Target: Bet v I/Major latex protein domain-containing protein, from Araceae.

Target sequence: MPIFTEEFTSKVAPSKLFQAGAVDSHNLIPKLMPEAVSSATLLVGDGGVGTVKLFKFTDVVPYDSLKERVELLDKENLEYTHSWIEGGLLGAKLQSATYNIKIHPGADGGSVIKITVDYQPKPGAELTEADINADKEESYGVFQAVEAYLLANPGVYAA

Starting binder, a minibinder of 80 residues: DIEEVREEVFKLPKKVLKLLKKNGVDKNSSIYKFFANFDVDDIKDLAQLIAFKFFLKRFIYYFDNNDFDEFFRLRRRRRR

A model of the two together, with the target as the first chain:
């Protein structure tokens, strides 16, 4: 089954990126993309392990929702794992996908972000290189939007 | 730089409209009307513009790399 790992660097501090991009993503992402995301809510849980986040999309998105379950949330090591469990862009091809995000200190108070994705295709389905690249671009795009927000709003998510 | 991102985004809604027209999407549909009436200058925030850019790229990718019957099959299942 395909697995890939990608790394990004950022000037933003590790704890801010972790809070904004992983822990609080259901509050932040709808603010960043109001034209595409109509709501994001917690169906189960309060944000910790076992939480299910439901992202609902507007009529301009080719799929209507995405459910993600929090599998790991380690605030001490800044590691977060969530699984796509229903819906989304690759829903026709995937049984599931698991995204592990780990954030390390980088240069000058910044961060190094490592994302590892483990895909579980449906029986008989095949993920192309183009499918995987589109998913990698989604992860990068979300990261860039969150980073831009935090740089423009230095007081948010401050410890 | 917001102007750099704005220049990258400027042409994307028109590209989406061409894909929708080519594939027979109804001009009265909400998806068509959204892109036909969209003005990129209405997005003033850099983070929002970056997010919108990647949304548009994913949308274009979807239509370039997936069967349009699959796209509309998902929409047809909403009959309730």
């Amino acid at each position: 089954m395909p697995i890939f790992t990608e790394e990004f660097t950022s000037k933003v501090a590790p704890s801010k990126l972790f809070q904004a991009g992983a822990v609080d993503s259901h509050n932040l992402i709808p603010k960043l993309m109001p034209e595409a995301v109509s709501s994001a809510t917690l169906l189960v849980g309060d944000g910790g392990v076992g939480t299910v986040k439901l992202f609902k999309f507007t009529d301009v998105v080719p799929y209507d929702s995405l459910k993600e379950r929090v599998e790991l949330l380690d605030k001490e090591n800044l590691e977060y794992t969530h699984s796509w469990i229903e819906g989304g862009l690759l829903g026709a091809k995937l049984q599931s996908a698991t995204y592990n995000i780990k954030i390390h200190p980088g240069a000058d108070g910044g961060s190094v972000i490592k994302i590892t994705v483990d895909y579980q295709p449906k029986p008989g389905a095949e993920l192309t290189e183009a499918d995987i690249n589109a998913d990698k671009e989604e992860s990068y795009g979300v990261f860039q939007a969150v980073e831009a927000y935090l740089l423009a709003n230095p007081g948010v998510y401050a410890a | 730089d917001i102007e750099e991102v704005r220049e990258e985004v400027f042409k994307l809604p028109k590209k989406v409209l061409k894909l929708l027209k080519k594939n027979g999407v109804d001009k009265n549909s909400s998806i068509y009307k959204f892109f036909a009436n969209f003005d990129v200058d209405d997005i003033k925030d850099l983070a929002q513009l970056i997010a919108f850019k990647f949304f548009l790229k994913r949308f274009i990718y979807y239509f370039d790399n997936n069967d349009f019957d699959e796209f509309f099959r998902l929409r047809r299942r909403r009959r309730r």

Nothing here has been measured in a lab: the structures are computed, and each swap's effect is judged by how confident a prediction model is in the resulting interface.

Problem: Q48 sits on the binder's helix 3, where it hydrogen-bonds to the backbone of the target's K31 and packs against the target's L32. The first candidate carries Q48F, trading a polar side chain for a large aromatic one. Does the extra greasy surface beside L32 make up for the lost polarity?

Solution: Computed binding goes down. The prediction no longer settles on a placement for the binder, so there are no new contacts to read. A likely reason is that phenylalanine's side chain cannot form the hydrogen bond that glutamine makes to K31's backbone. The parent sequence stays as it was.

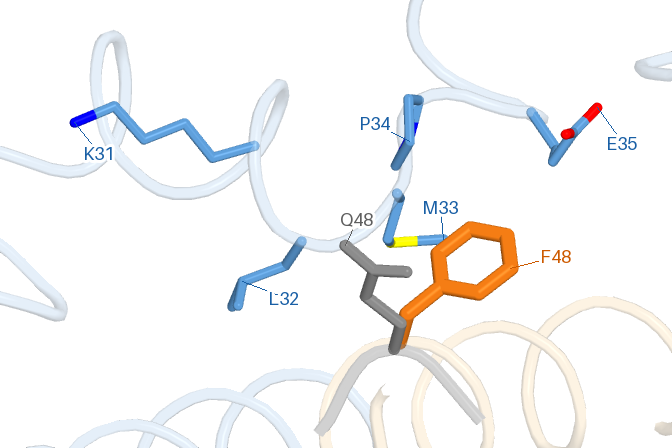
Q48F beside the target's K31, L32, M33, P34 and E35, with the old side chain in gray, the new one in orange and the target's residues in blue. Throughout, dashed lines are the polar contacts of just the one model drawn; the text follows the consensus of the predictions, so the two can differ.

Problem: One turn further along helix 3, the binder's A51 packs on the target's L32 and M33. The candidate is A51V, which keeps the side chain nonpolar but makes it bulkier. Is there room for it?

Solution: A51V is expected to be a weaker binder than the parent sequence, which therefore remains in place. Again the binder has no trustworthy placement. Valine suits a greasy neighborhood as well as alanine does, so its greater size is the likelier trouble.

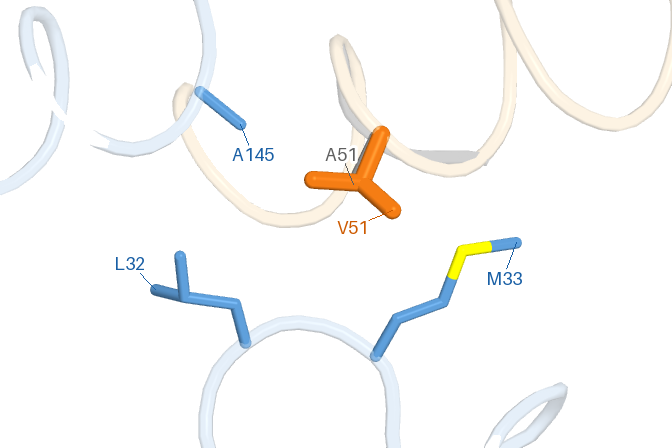
A51V beside the target's L32, M33 and A145.

Problem: This candidate joins two swaps on helix 3, A47L + Y61I. A47 packs on the target's A148 and Y149. Y61 packs on the target's A130 and A134, and hydrogen-bonds to D131 and to the backbone of A130 and D131. What happens when one position gains bulk and the other gives up its polar group?

Solution: The pair is predicted to be very harmful, a large drop, and is not kept. No reliable contacts can be read for either new residue. Isoleucine cannot make the hydrogen bonds that tyrosine makes around D131, which may be part of the cause, but the two swaps came together and the blame cannot be divided.

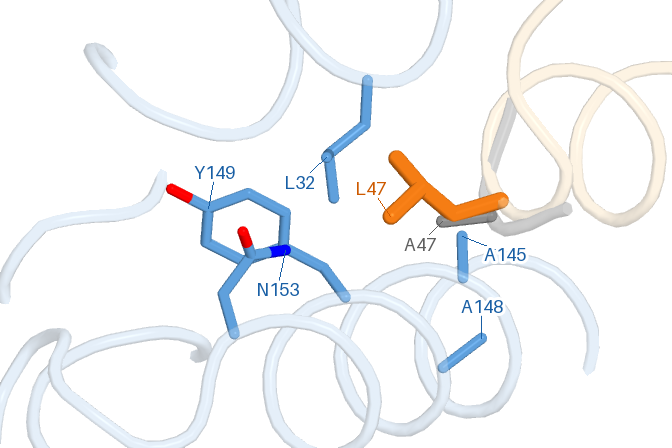
A47L beside the target's L32, A145, A148, Y149 and N153.

Problem: The next candidate is F34W + Q48E. F34, on helix 2, packs on the target's E35 and V60. Q48 is the helix 3 residue that bonds to K31's backbone and rests on L32. Can a larger aromatic and a negative charge serve in their places?

Solution: Predicted affinity falls, and the parent sequence is unchanged. The binder's placement is lost once more, so the contacts do not explain the result. Nor can the fault be assigned to either swap alone.

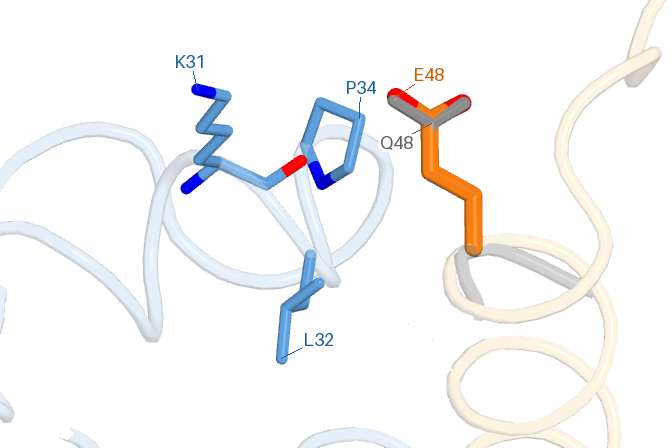
Q48E beside the target's K31, L32 and P34.

Problem: E70, on helix 4, lies at the edge of the interface and makes only light contact with the target's A92. The candidate E70R reverses its charge. Does that matter so far out?

Solution: The swap is predicted to be harmless, with no real change either way, so it is not adopted. R70 still just grazes A92. Elsewhere, Y61 loses its hydrogen bond to the backbone of A130, without visible cost. With so little contact at position 70, its charge probably has little to act on.

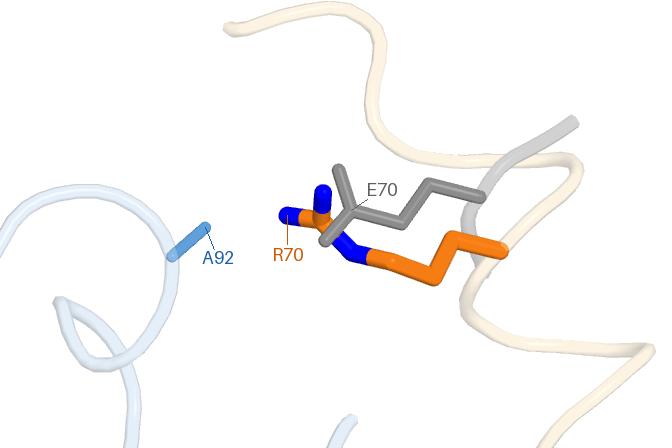
E70R beside the target's A92, with the old binder laid onto the new pose.

Problem: F55, on helix 3, reaches into a greasy part of the target and packs on M33, A36, V60 and V61. In the candidate F55V, a much smaller nonpolar side chain takes its place. How much of that aromatic bulk is needed?

Solution: Computed binding stays about level, and F55 is retained. V55 keeps only the packing on A36, and the binder's I31 lets go of V60. Meanwhile the binder's R75 gains a salt bridge with the target's D59, a hydrogen bond to the backbone of T58 and packing on P62. Those new contacts may offset the lost ones.

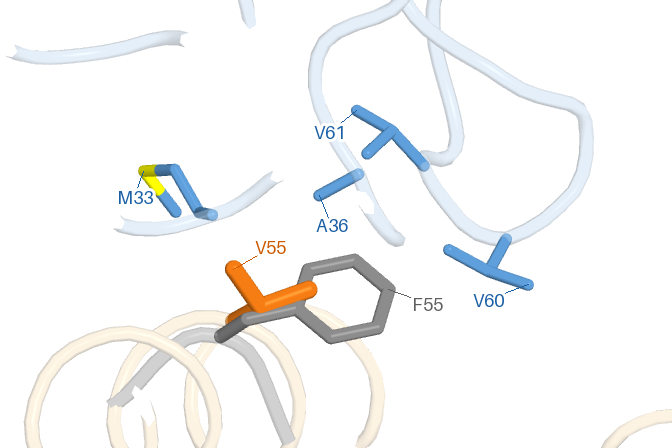
F55V beside the target's M33, A36, V60 and V61.

Problem: On helix 2, the binder's I31 packs on the target's V60. The candidate I31V trims the side chain slightly while keeping it branched and nonpolar. Is the smaller residue enough?

Solution: I31V is expected to be a stronger binder, and it becomes the new parent sequence. V31 packs on V60 just as isoleucine did. A nonpolar residue plainly suits this spot, but the listed contacts do not show why the smaller one comes out ahead.

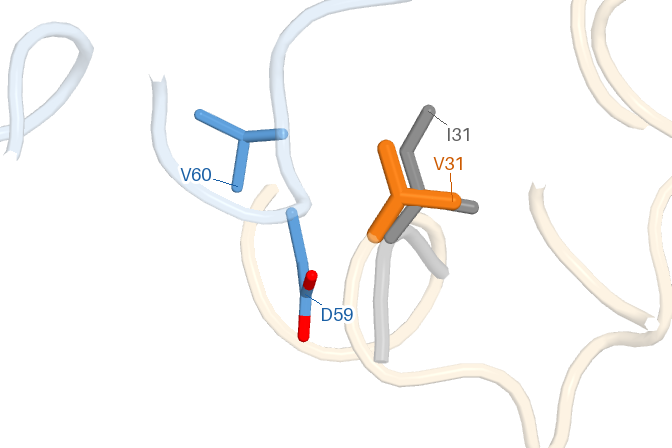
I31V beside the target's D59 and V60.

Problem: Starting now from the sequence with V31, the candidate is A47G + Y61I. A47 packs on the target's A148 and Y149. Y61 packs on A130 and A134 and hydrogen-bonds to D131, both side chain and backbone. How does the site respond when position 47 shrinks instead of growing?

Solution: Predicted affinity falls, so the parent sequence keeps both residues. G47 makes only faint contact with L32, A145, A148 and Y149, and I61 has no lasting contact at all. Q48 also stops packing on the target's P34. Isoleucine's lack of a polar group near D131 fits the loss, though glycine may contribute too.

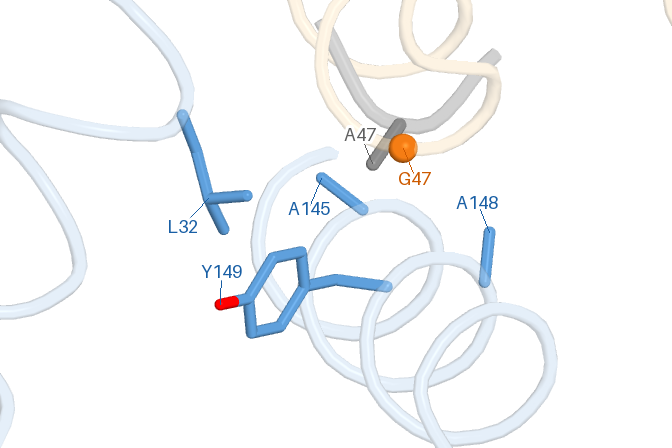
A47G beside the target's L32, A145, A148 and Y149.

Problem: Two nonpolar helix 3 residues change in the candidate I50M + F55L. I50 packs on the target's Q144 and A145, while F55 packs on M33, A36, V60 and V61. Will other greasy side chains do the same work?

Solution: Computed binding goes down, and neither swap is carried forward. The binder's placement becomes unreliable, leaving no contacts to compare. Smaller size at 55 is not a sufficient explanation, since the still smaller valine was tolerated there on its own. The pair leaves the cause open.

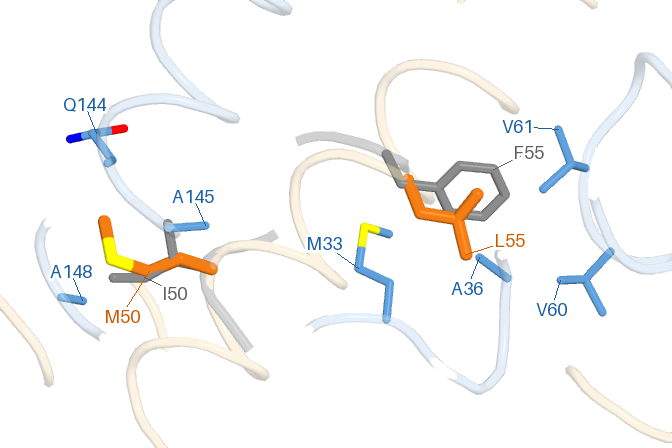
I50M + F55L beside the target's M33, A36, V60, V61, Q144, A145 and A148.

Problem: The candidate Y61H + F71A touches two regions. Y61, on helix 3, packs on the target's A130 and A134 and hydrogen-bonds to D131, both side chain and backbone. F71, on helix 4, packs on the target's P62. Can histidine stand in for tyrosine while alanine replaces a whole aromatic ring?

Solution: The pair is predicted to be helpful, and both swaps join the parent sequence. H61 packs on A130, D131 and A134 and keeps a hydrogen bond to D131, whereas A71 scarcely meets P62. The binder's Y62 now packs on P62 and Y63 but leaves L89, and F55 leaves V60. Histidine, being polar, can still partner the acidic D131. Which swap brings the gain is not known.

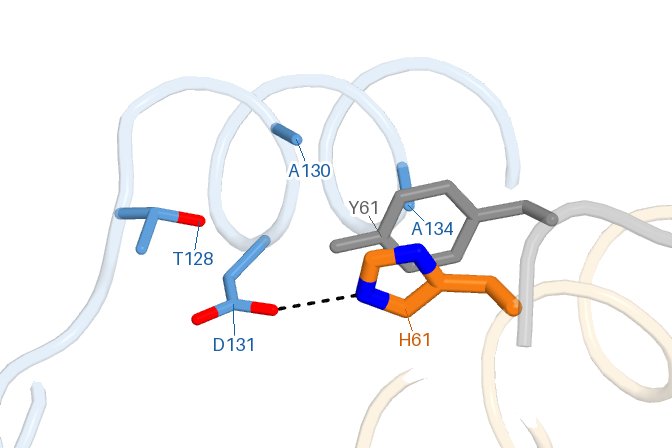
Y61H beside the target's T128, A130, D131 and A134.

Problem: Next comes F10A + F54A. F10, on helix 1, has no steady contact with the target. F54, on helix 3, packs on the target's G141. What do two fewer large aromatics do to the binder?

Solution: Computed binding goes up, and both alanines enter the parent sequence. A54 still packs on G141, and A10 remains away from the target. Y62 regains L89, while F55 gives up M33. A small side chain appears to be enough beside glycine, but the share owed to each swap is unresolved.

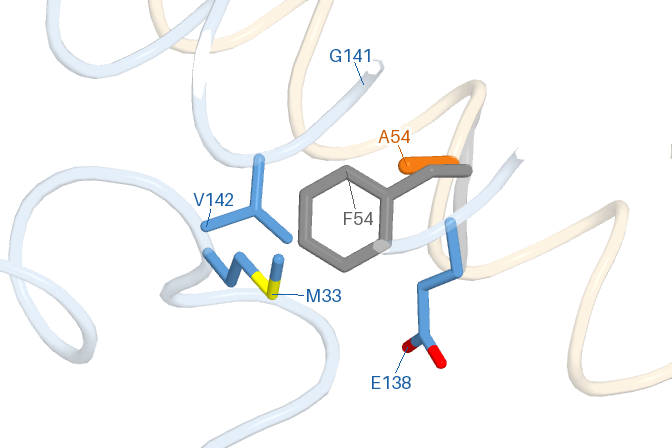
F54A beside the target's M33, E138, G141 and V142.

Problem: S30, on helix 2, lightly touches the target's D59 and V60. The candidate S30K puts a positive charge next to the acidic D59. Is an added charge pair worth having?

Solution: Predicted affinity hardly moves, and serine stays. K30 does form a salt bridge with D59 and packs on it, as opposite charges would suggest. R75 also gains a hydrogen bond to the backbone of V61. Against that, F59 loses its packing on V61, and N66 loses its hydrogen bond to the backbone of A92, which may cancel the benefit.

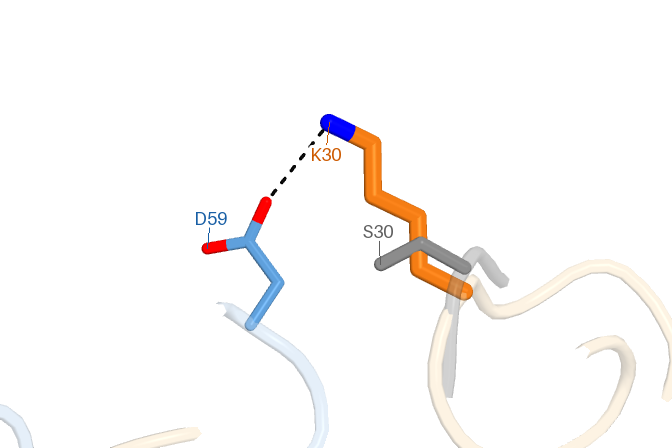
S30K beside the target's D59.

Problem: The candidate K44P + N65T works at the margins. K44, in the loop before helix 3, has no steady contact with the target, and N65, near the end of that helix, only brushes K93 and D131. Does either position have much say?

Solution: Together they are predicted to be harmless, and the parent sequence stands. P44 remains clear of the target, and T65 skims D131 alone. Q48 loses its hydrogen bond to K31's backbone, F59 its packing on V61 and H61 its packing on D131, while R75 gains packing on Y63. The level result is not explained by these contacts, which lean toward loss.

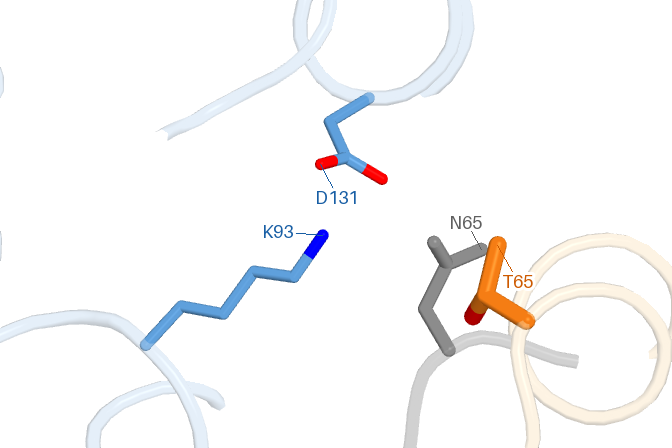
N65T beside the target's K93 and D131.

Problem: In P13A + R75K, P13 lies on helix 1 away from the target, and R75, on helix 4, loosely touches the target's D59 and V61. Does lysine do better than arginine with the same positive charge?

Solution: No change of note is predicted, so neither swap is kept. K75 hydrogen-bonds to the backbone of T58 and V61 and packs on V61 and P62. However, F59 lets go of V61 and P62, and N66 loses its bond to A92's backbone. The new contacts may simply replace old ones.

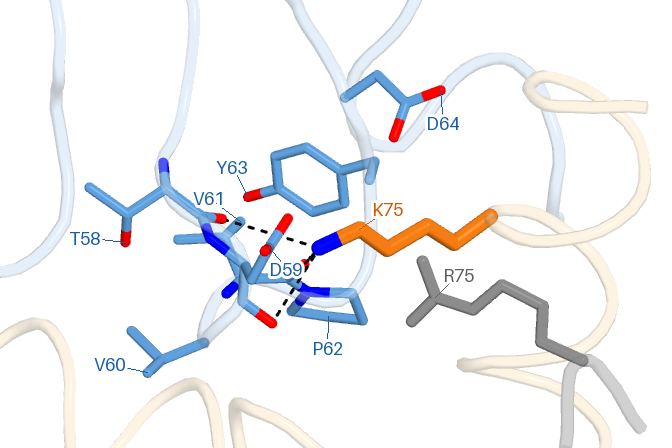
R75K beside the target's T58, D59, V60, V61, P62, Y63 and D64, with the old binder laid onto the new pose.

Problem: S30K returns, now with F72H. S30 only grazes the target's D59 and V60, while F72, on helix 4, packs on V61 and P62. Can a charge pair on one side accompany a more polar ring on the other?

Solution: Computed binding is about the same as for the parent sequence, which is kept. K30 again forms its salt bridge with D59, but H72 has no steady contact with the target. F63 takes up packing on P62, perhaps covering for the missing phenylalanine.

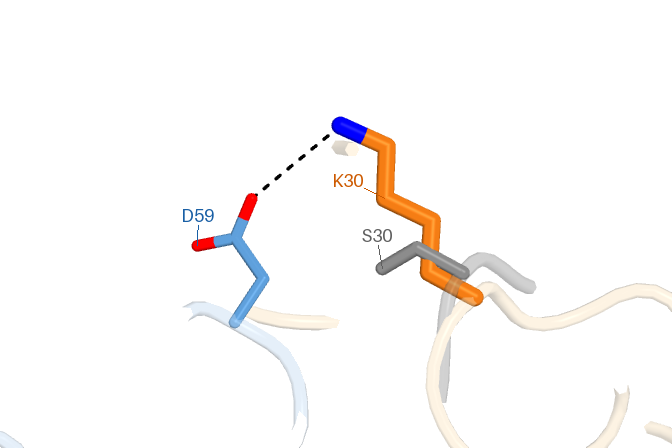
S30K beside the target's D59.

Problem: The candidate I50L + Y62F makes two mild swaps on helix 3. I50 packs on the target's Q144 and A145. Y62 packs on P62, Y63, G88, L89 and G91, and hydrogen-bonds to the backbone of G88. Is tyrosine's hydroxyl group essential?

Solution: The pair is expected to bind about as well as the parent sequence, so nothing is carried forward. L50 and F62 retain all the packing, and only the hydrogen bond to G88 disappears. The shared greasy surface probably matters more here than that one bond.

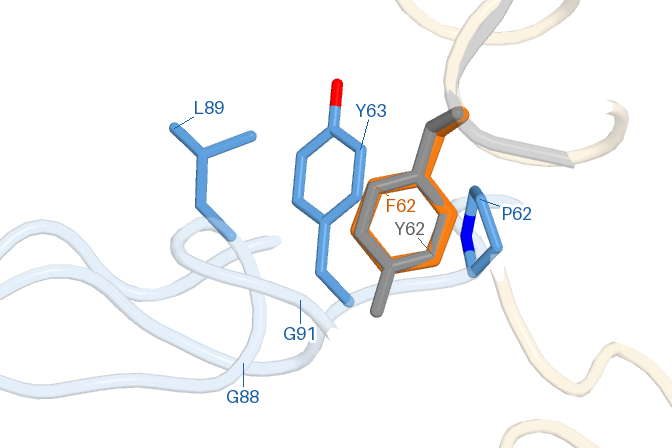
Y62F beside the target's P62, Y63, G88, L89 and G91.

Problem: With L46I + F52I, two more helix 3 residues change. L46 lightly touches the target's A148, and F52 packs on the target's E35. Can isoleucine fill both roles?

Solution: Predicted affinity falls, and the parent sequence holds. I46 touches A148 as lightly as before, but I52 merely skims E35. Isoleucine is smaller than phenylalanine and has no ring, which may explain the weaker contact at 52. The loss still belongs to the pair.

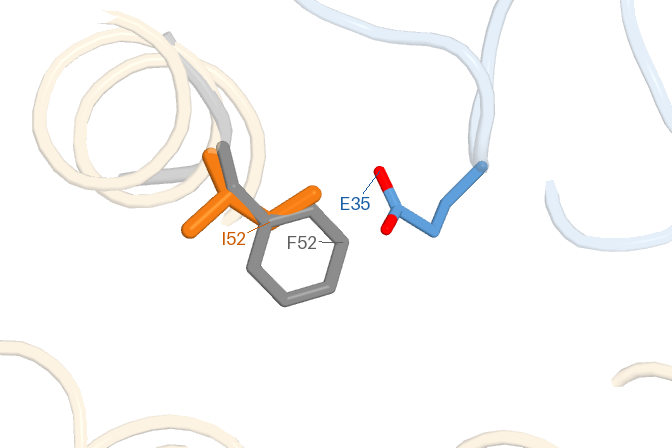
F52I beside the target's E35.

Problem: The candidate F35L + A71M alters helices 2 and 4. F35 only grazes the target's V60, and A71 has slight contact with P62. Does a longer greasy side chain at 71 bring something useful?

Solution: The pair is predicted to be harmful and is set aside. M71 does pack on P62 and Y63, but L35 loses touch with the target, Y62 leaves Y63, and F59 leaves V61. Added contact at 71 evidently does not rescue the pair, and the cause cannot be pinned on one swap.

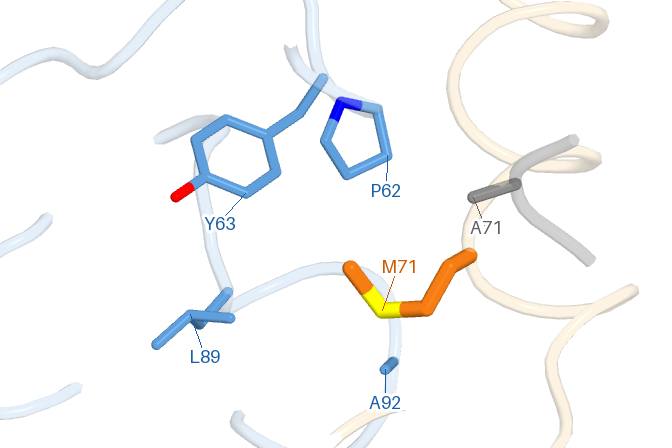
A71M beside the target's P62, Y63, L89 and A92, with the old binder laid onto the new pose.

The best sequence overall carries I31V + Y61H + F71A + F10A + F54A, and is predicted to be a far stronger binder than the starting one.

Final binder: DIEEVREEVAKLPKKVLKLLKKNGVDKNSSVYKFFANFDVDDIKDLAQLIAFKAFLKRFIHYFDNNDFDEAFRLRRRRRR

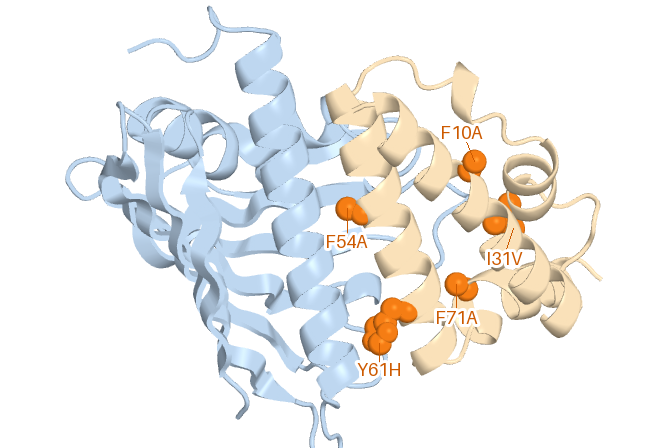
The whole final complex, with the target in pale blue, the binder in pale orange and the side chains that differ from the start as orange spheres.

What does this target want from a binder? The predictions favor a mostly nonpolar helix 3, with polar groups at a few chosen points. Around the target's V60, V61 and P62, greasy side chains suit best: valine at 31, with F55, F59 and F72 nearby. Not every ring there is essential, since F55V alone and F72H within a pair both come out level. Y62 covers P62 to G91, and phenylalanine seems able to do the same.

Near the target's K31, L32 and M33, position 48 favors glutamine over phenylalanine, and position 51 favors alanine over the bulkier valine. Glutamate at 48 was tried only alongside F34W, so its own effect is unknown. By D131, position 61 favors a side chain that can hydrogen-bond, such as tyrosine or histidine. Isoleucine appears in two losing pairs there, each time with a change at 47, where alanine remains the safest choice.

Beside G141, alanine at 54 is enough. F34 and F52 both pack on E35, and the pairs that replaced them lost ground, so keeping them is prudent though not proven necessary.

Charge needs restraint. R58 forms salt bridges with D135 and E138 in the final design and was never varied, but a new salt bridge from K30 to D59 brings no predicted gain. The main things to avoid are extra bulk at 51, a purely greasy residue at 48 or 61, and the assumption that more contact always means stronger predicted binding.